# A helical minibinder against an SRPBCC domain-containing protein

The starting design is a 64-residue helical minibinder that lays its first two helices against the target, an SRPBCC domain-containing protein. Every structure here is computed, and every effect comes from comparing modelled interfaces, with nothing measured.

Target sequence: MTVISTTPDREKLEMTVVAEFDASVDQVWQVWEDPRKLEKWWGPPTWPATFTTFEFTEGGKAEYHMTGPEGEKAPGYWRFEAIEENRRIRLLDGFATEDGSPNDQMPNMVMEMTLDEAGGKTKMTTVTKFNSLEELEQLLEMGMDEGMTLAMGQIDDLL

Starting design: MRRFDSLLELIRAIRREVEEAAEEYGGVEPSERFAFQWFVVQRVMSLPDPTEDDVERLVRELLR

Binder helix 1 runs along the target helix bearing Gln138, Glu141 and Met142. Helix 2 supplies the hydrophobic centre, setting Phe34 and Trp38 against target Phe95 and its neighbours, while Glu32, Ala35 and Phe39 gather around target Trp47. Each candidate is made from, and compared with, the best design so far, called the parent. All mutations are in the binder.

## Helix 2 and the target's Trp47 loop

The first candidate is Ser31Lys+Ala35Arg+Trp38Phe. In the parent, Ser31 touches target Leu150, Ala35 rests on target Trp47, and Trp38 lies among target Ala74, Pro75, Phe95 and Met106, hydrogen bonding to the Pro75 backbone. Predicted affinity is far lower. The binder cannot be placed reliably, so there are no new contacts to read. Long, charged side chains may be hard to accommodate on this nonpolar surface, but no single mutation can be blamed.

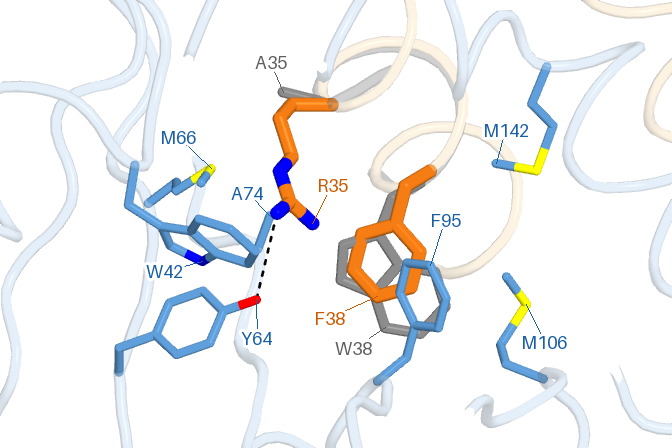
Trp38Phe and Ala35Arg, with old side chains in gray, new ones in orange, and target residues including Tyr64, Met66 and Phe95 in blue. These views use one predicted model apiece and draw its polar contacts as dashes; only those that persist from model to model count as bonds in the text.

Glu32Asn replaces a glutamate that hydrogen bonds to target Thr46 and leans on Trp47 beside it. The mutation is predicted to weaken binding. Asn32 touches target Pro44 and Trp47 but misses the hydrogen bond, and binder Ser31 comes off target Leu150. A neutral amide is a poorer acceptor than a carboxylate, which may matter at this loop.

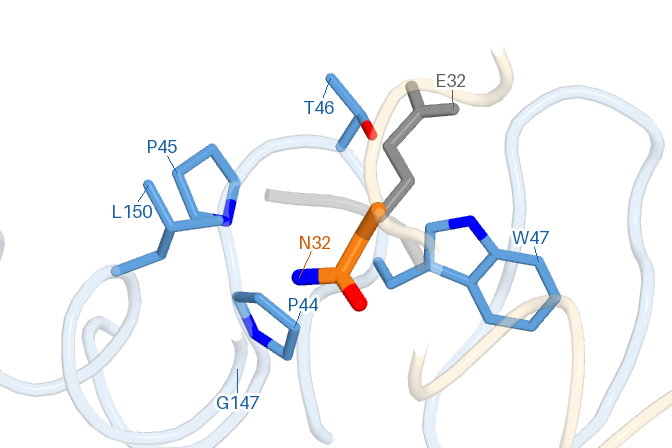
Glu32Asn beside target Pro44, Thr46 and Trp47.

Ala35Pro changes a small residue whose partner is target Trp47. Predicted affinity is higher, and this candidate becomes the parent. Pro35 keeps that partner and adds target Pro44 and Met66, while binder Phe36 also reaches the tryptophan. The compact ring probably fills nonpolar space that alanine leaves open, and its position early in the helix may limit proline's usual cost.

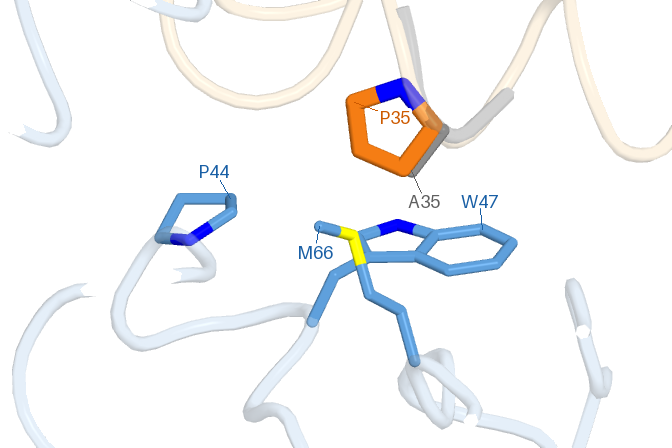
Ala35Pro with target Pro44, Trp47 and Met66.

## The centre, around target Phe95 and Met142

Leu8Met+Ser31Ala+Phe34Tyr involves both interface helices. Leu8 lies against target Glu137, Gln138 and Glu141, Ser31 now only grazes the target, and Phe34 nestles between target Phe95 and the stretch from Met142 to Met144. The combination is predicted to weaken binding. Met8 and Ala31 sit much as their predecessors do, but Tyr34 loses target Phe95. A hydroxyl in a hydrophobic site is a plausible cause, though it is not tested alone.

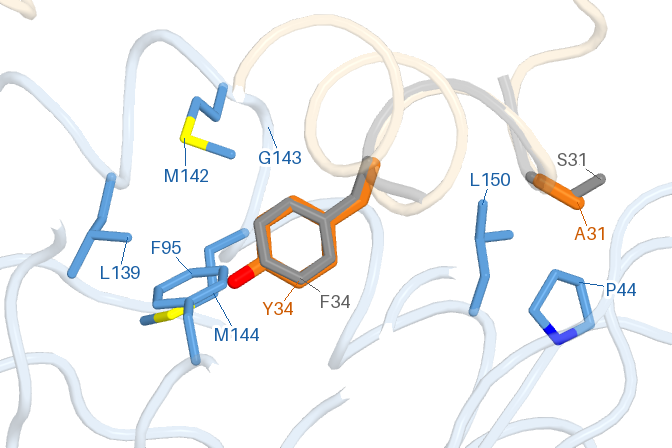
Phe34Tyr and Ser31Ala with target Phe95, Met142, Met144 and Leu150.

Ser6His+Arg33Tyr+Phe34Met alters the same phenylalanine, a loop serine that brushes target Glu134, and an arginine salt-bridged to target Glu146. Here predicted affinity is lower. His6 finds no lasting partner, and Tyr33 trades the salt bridge for glancing contact. Met34 retains target Phe95 and makes a backbone hydrogen bond with target Met142, but binder Trp38 slips from target Tyr64 and Met66. A flexible chain may fill the site less well than a ring, although the accompanying mutations could contribute.

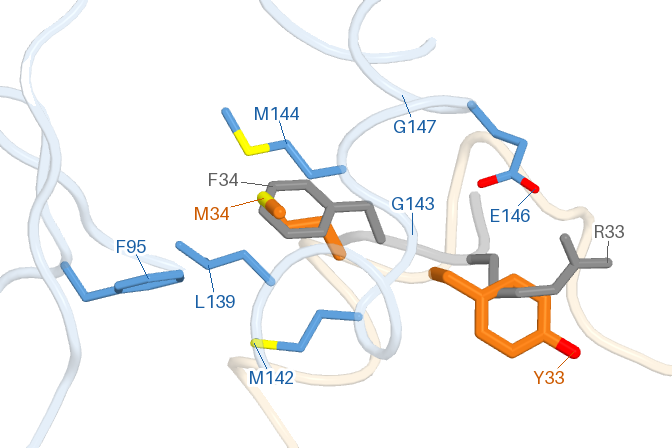
Phe34Met and Arg33Tyr with target Phe95, Met142, Gly143 and Glu146.

In Leu7Tyr+Arg15Ala+Pro35Gln, the outgoing leucine touches target Met106 and Gln138, the arginine pairs with target Glu141, and the proline sits among target Pro44, Trp47 and Met66. Binding is predicted to weaken sharply. The binder shifts, with Tyr7 hydrogen bonding to target Glu135 and binder Ile11 and Arg12 leaving target Glu141. Ala15 cannot form the salt bridge, and Gln35 misses target Met66. Disturbing anchors on both helices probably outweighs the new contacts.

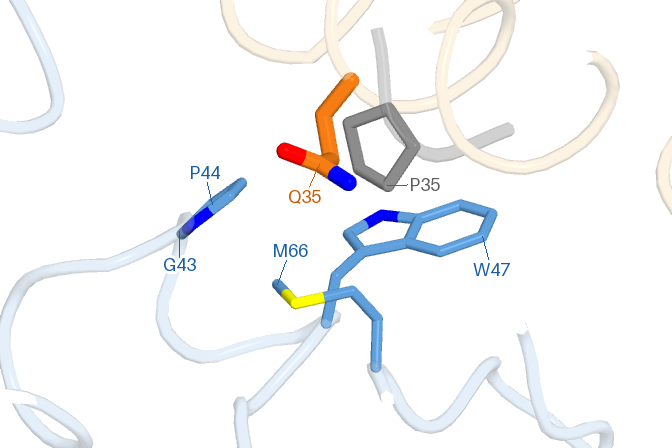
Pro35Gln with target Gly43, Pro44, Trp47 and Met66.

## The length of helix 2 and the neighbouring helix 1

Ser31Val+Glu32Asn+Phe39Tyr changes the lightly engaged serine, the glutamate bonded to target Thr46, and a ring lying on target Trp47, Glu72 and Lys73. This candidate has lower predicted affinity. Val31 makes no stable contact and Tyr39 loses target Lys73. Asn32 does hydrogen bond to target Thr46 this time, so keeping that bond is apparently not enough to preserve the parent's fit.

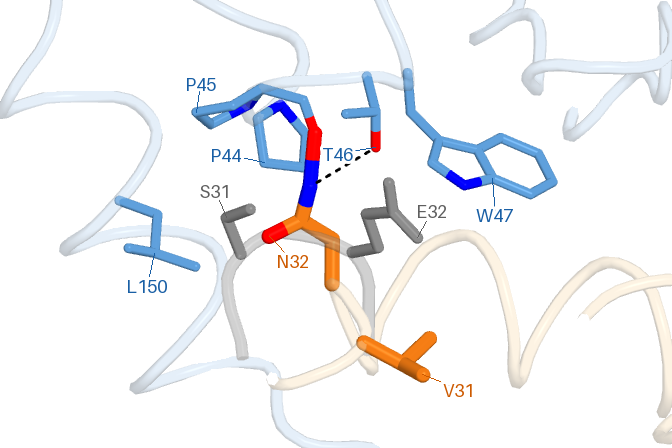
Glu32Asn and Ser31Val near target Pro44, Thr46 and Leu150.

Next comes Arg33Leu+Trp38Val+Val44Met. Arg33 pairs with target Glu146, Trp38 spreads across a patch including target Tyr64, Met66, Ala74, Phe95 and Met142, and Val44 has no regular partner. Together the mutations are predicted to strengthen binding, and all three join Pro35 in the new parent.

Leu33 rests on target Met142, Val38 keeps target Ala74, Phe95 and Met142, and Met44 stays out of the interface. Binder Phe34 now reaches target Leu139 and forms a backbone-to-backbone hydrogen bond with target Met142. Removing the bulky indole may let helix 2 seat better, but the credit cannot be divided among the three.

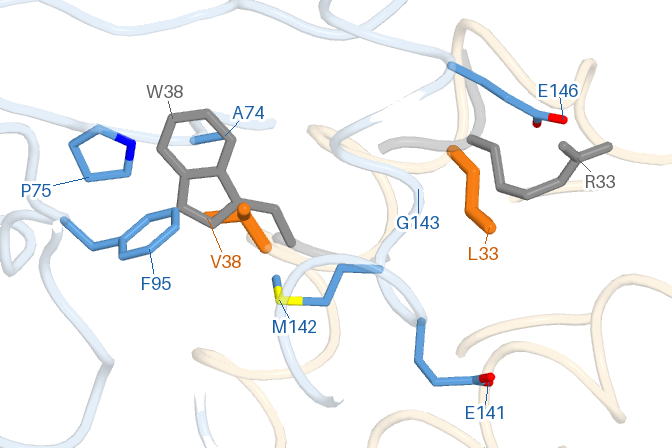
Trp38Val and Arg33Leu with target Ala74, Phe95, Met142 and Glu146.

Leu7Asp+Leu8Met+Gln37Glu replaces the leucines beside target Gln138 and a glutamine resting on target Met142. Predicted affinity drops. Met8 and Glu37 keep the old partners, whereas Asp7 only skims the target, and the backbone hydrogen bond of binder Phe34 disappears. Extra negative charge may be unwelcome opposite a target helix already carrying Glu137 and Glu141.

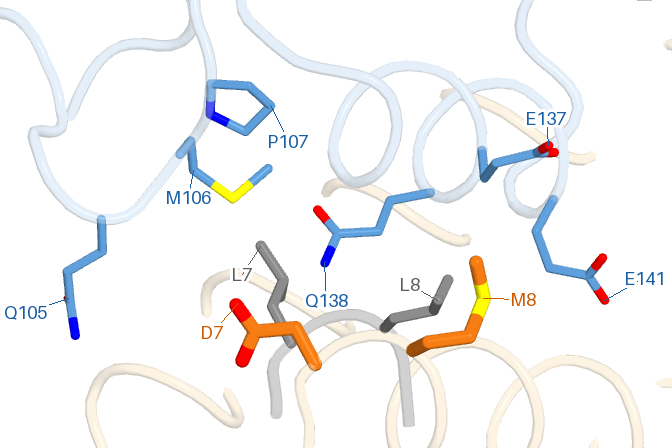
Leu8Met and Leu7Asp facing target Met106, Glu137, Gln138 and Glu141.

Glu32Asp shortens the acid that touches target Pro44 and hydrogen bonds to target Thr46. Predicted affinity is essentially unchanged, and the parent stays. Asp32 keeps the hydrogen bond and contacts target Trp47 in place of Pro44. Set beside the asparagine result, obtained on an earlier parent, this suggests that the carboxylate matters more than the length.

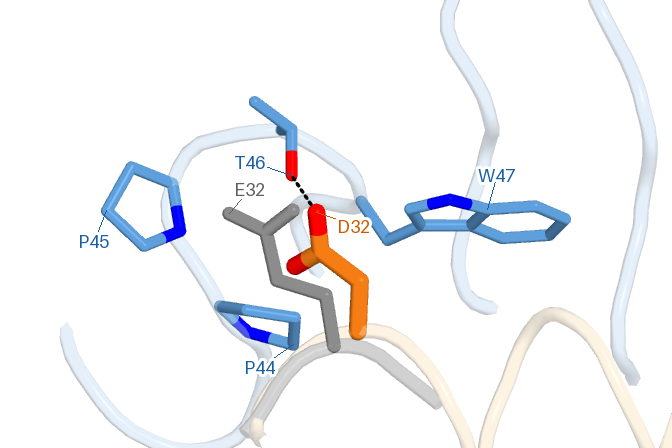
Glu32Asp beside target Pro44, Thr46 and Trp47.

Gln37Ser trims a side chain lying against target Met142. It makes no appreciable difference to predicted binding and is not kept. Ser37 still reaches the methionine, so the long amide seems dispensable. Binder Arg15 also loses its salt bridge to target Glu141 in this structure, without evident cost.

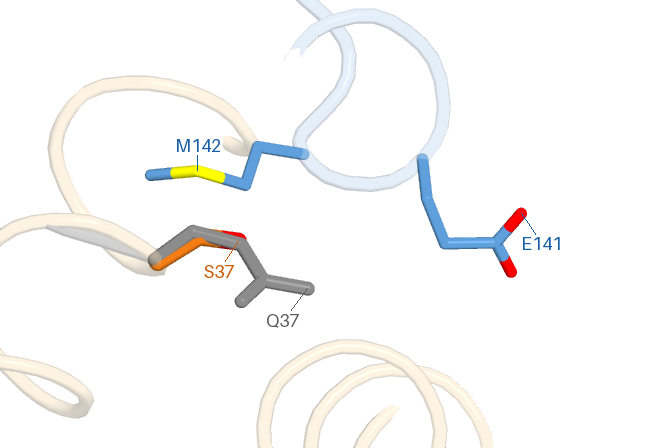
Gln37Ser with target Glu141 and Met142.

## The flanks, at target Glu72 and Met106

Phe39Tyr, now on its own, adds a hydroxyl to the ring against target Trp47 and Glu72. Predicted affinity holds level, and the parent keeps phenylalanine. Tyr39 has the same partners, so there appears to be room for the hydroxyl but little use for it.

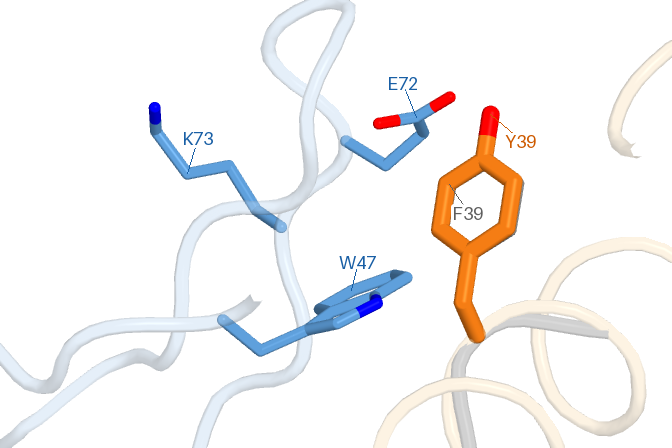
Phe39Tyr with target Trp47, Glu72 and Lys73.

Met45Leu changes the residue that meets target Gln105 and Met106 farther along helix 2. The predicted effect on binding is negligible, and the mutation is not carried forward. Leu45 retains only target Gln105, while binder Gln42 picks up target Met106, perhaps making up the difference.

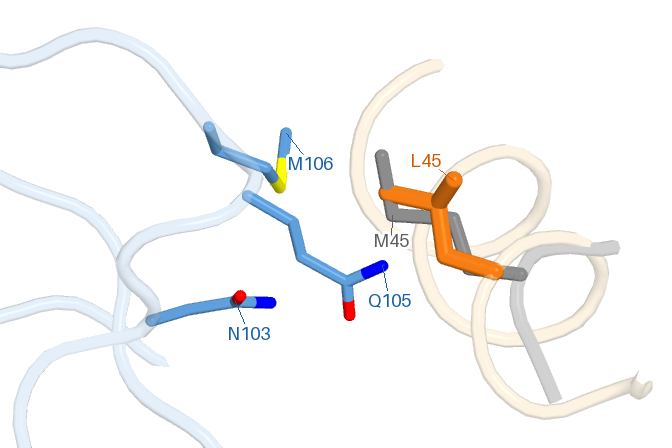
Met45Leu near target Asn103, Gln105 and Met106.

Arg12Asn+Phe39Leu+Met45Asp revisits both of those positions, along with an arginine lying against target Glu141. Predicted affinity is much lower. Asn12 hardly reaches the glutamate, Leu39 keeps target Trp47 and Glu72, and Asp45 loses target Met106. Binder Ile11 and Leu33 also give up contacts with the target helix. Several separate costs may be adding up.

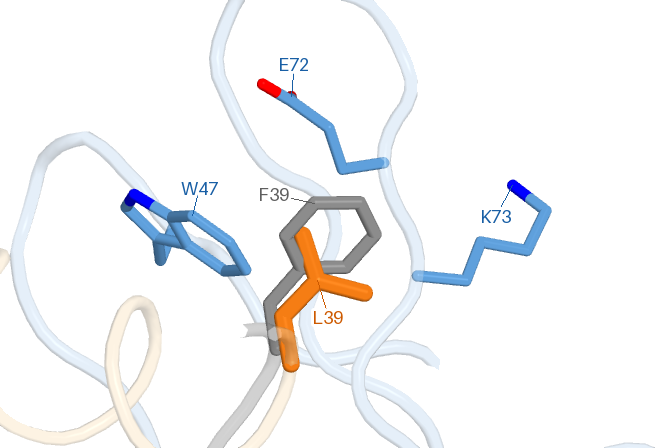
Phe39Leu, from the triple mutation, with target Trp47, Glu72 and Lys73.

Phe39Leu alone isolates the ring's contact with target Trp47 and Glu72. It is predicted to weaken binding, though less than the triple mutation. Leu39 touches the same residues, so the contacts do not explain the loss. Since tyrosine is tolerated, a flat aromatic face probably suits the target tryptophan better than a branched aliphatic one.

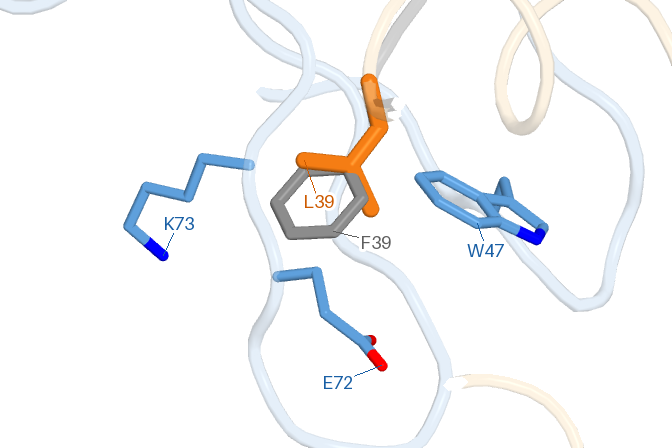
Phe39Leu as a single mutation, with target Trp47, Glu72 and Lys73.

## Along the target from Glu141 to Leu150

Arg15Leu replaces an arginine that holds target Glu141 by both a salt bridge and a hydrogen bond to its backbone. The result is lower predicted affinity. Leu15 makes only marginal contact and can supply neither interaction. Binder Arg12 takes up a salt bridge to the same glutamate, apparently without making good the loss.

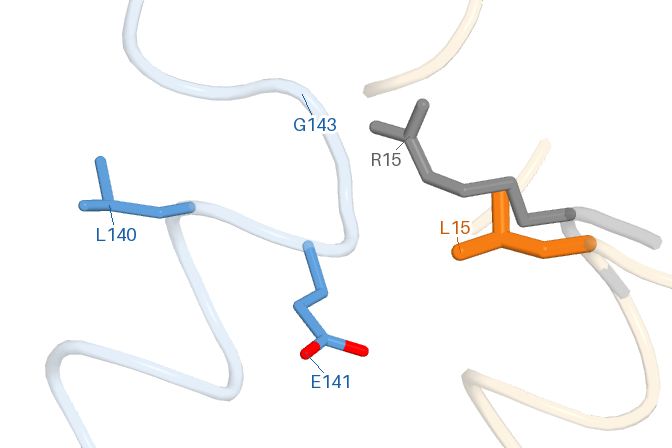
Arg15Leu opposite target Leu140, Glu141 and Gly143.

Arg12Lys+Gln37Ala+Val38Ser changes the arginine against target Glu141, the glutamine on target Met142, and the valine among target Ala74, Phe95 and Met142. Predicted binding is about the same, so the parent is retained. Lys12 and Ala37 keep their partners, and Ser38 touches just target Phe95. Unless the effects cancel, neither position 37 nor 38 needs much bulk.

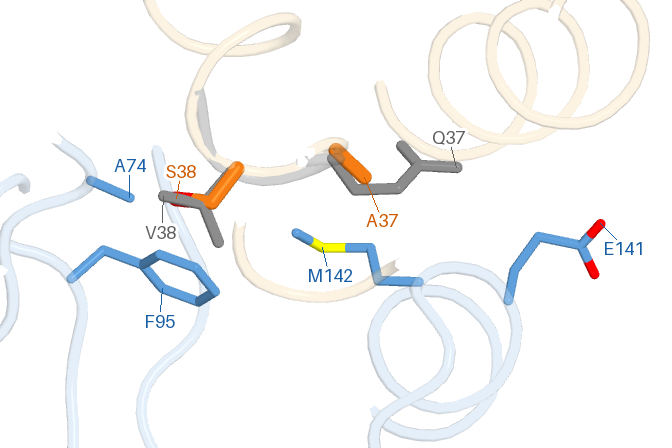
Val38Ser and Gln37Ala with target Ala74, Phe95, Glu141 and Met142.

Arg15Met puts a long, uncharged chain in place of the arginine bonded to target Glu141. It is predicted to weaken binding greatly. Met15 scarcely meets the glutamate, binder Arg12 again forms the substitute salt bridge, and binder Phe36 leaves target Trp47. The guanidinium group therefore seems to be what counts, although the local contacts do not show why methionine fares worse than leucine.

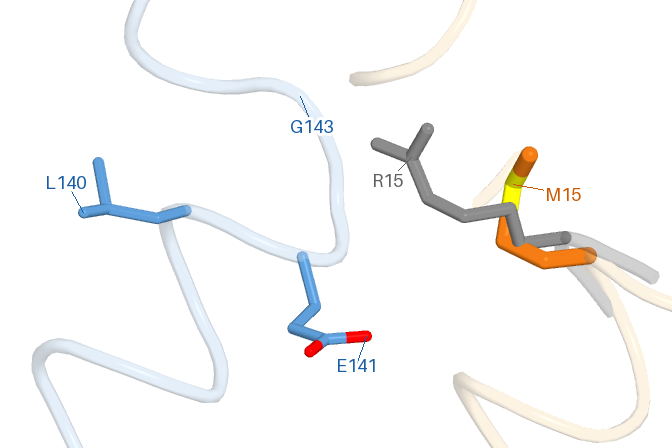
Arg15Met opposite target Leu140, Glu141 and Gly143.

Ser31Tyr enlarges the residue touching target Leu150 near the start of helix 2. Predicted affinity is lower than the parent's. Tyr31 adds contacts with target Pro44 and Pro45, but binder Glu32 loses target Pro44, and binder Phe34 loses its backbone bond to target Met142. The ring may gain its own contacts by nudging the helix out of position.

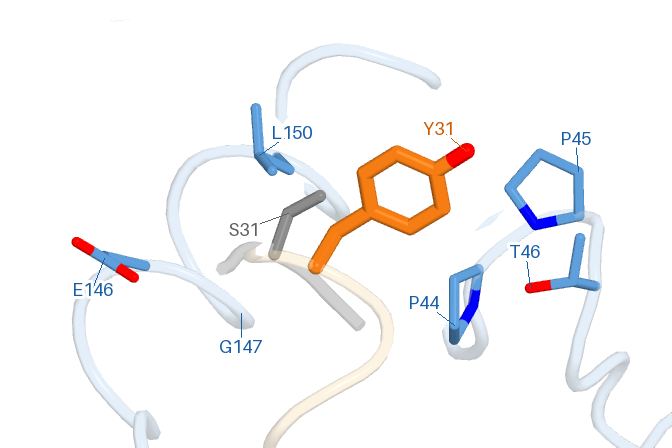
Ser31Tyr with target Pro44, Pro45, Glu146 and Leu150.

## The interface as a whole

The best design is Arg33Leu+Ala35Pro+Trp38Val+Val44Met, whose predicted affinity is far higher than that of the starting design. Its interface is modelled with confidence.

Final design: MRRFDSLLELIRAIRREVEEAAEEYGGVEPSELFPFQVFVVQRMMSLPDPTEDDVERLVRELLR

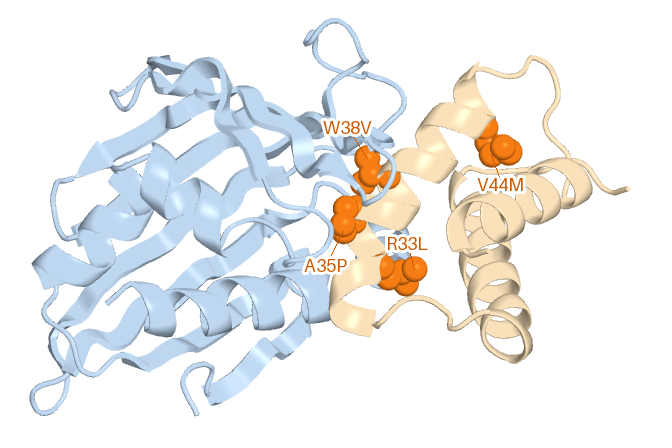
The final complex, with the target in pale blue, the binder in pale orange, and the side chains that differ from the start as orange spheres.

The predictions favor a closely fitted, nonpolar face on binder helix 2. That means phenylalanine at 34 against target Phe95 and Met142, proline at 35 among target Pro44, Trp47 and Met66, and an aromatic ring at 39 on target Trp47. Leu33 and Val38 are favored as part of a set with Met44, and a large residue at 38 appears unnecessary.

Around this core, the predictions favor polar anchors: an acid at binder position 32 for target Thr46, and arginine at 15 for target Glu141, where the bond to the backbone may matter alongside the charge. There is latitude for small residues at 37 and for leucine at 45.

They disfavor nonpolar replacements for Arg15, tyrosine at 31, asparagine at 32 and leucine at 39. On the less direct evidence of combined mutations, they also argue against replacing Phe34, putting long polar chains at 35, or adding acids opposite the target's acidic helix.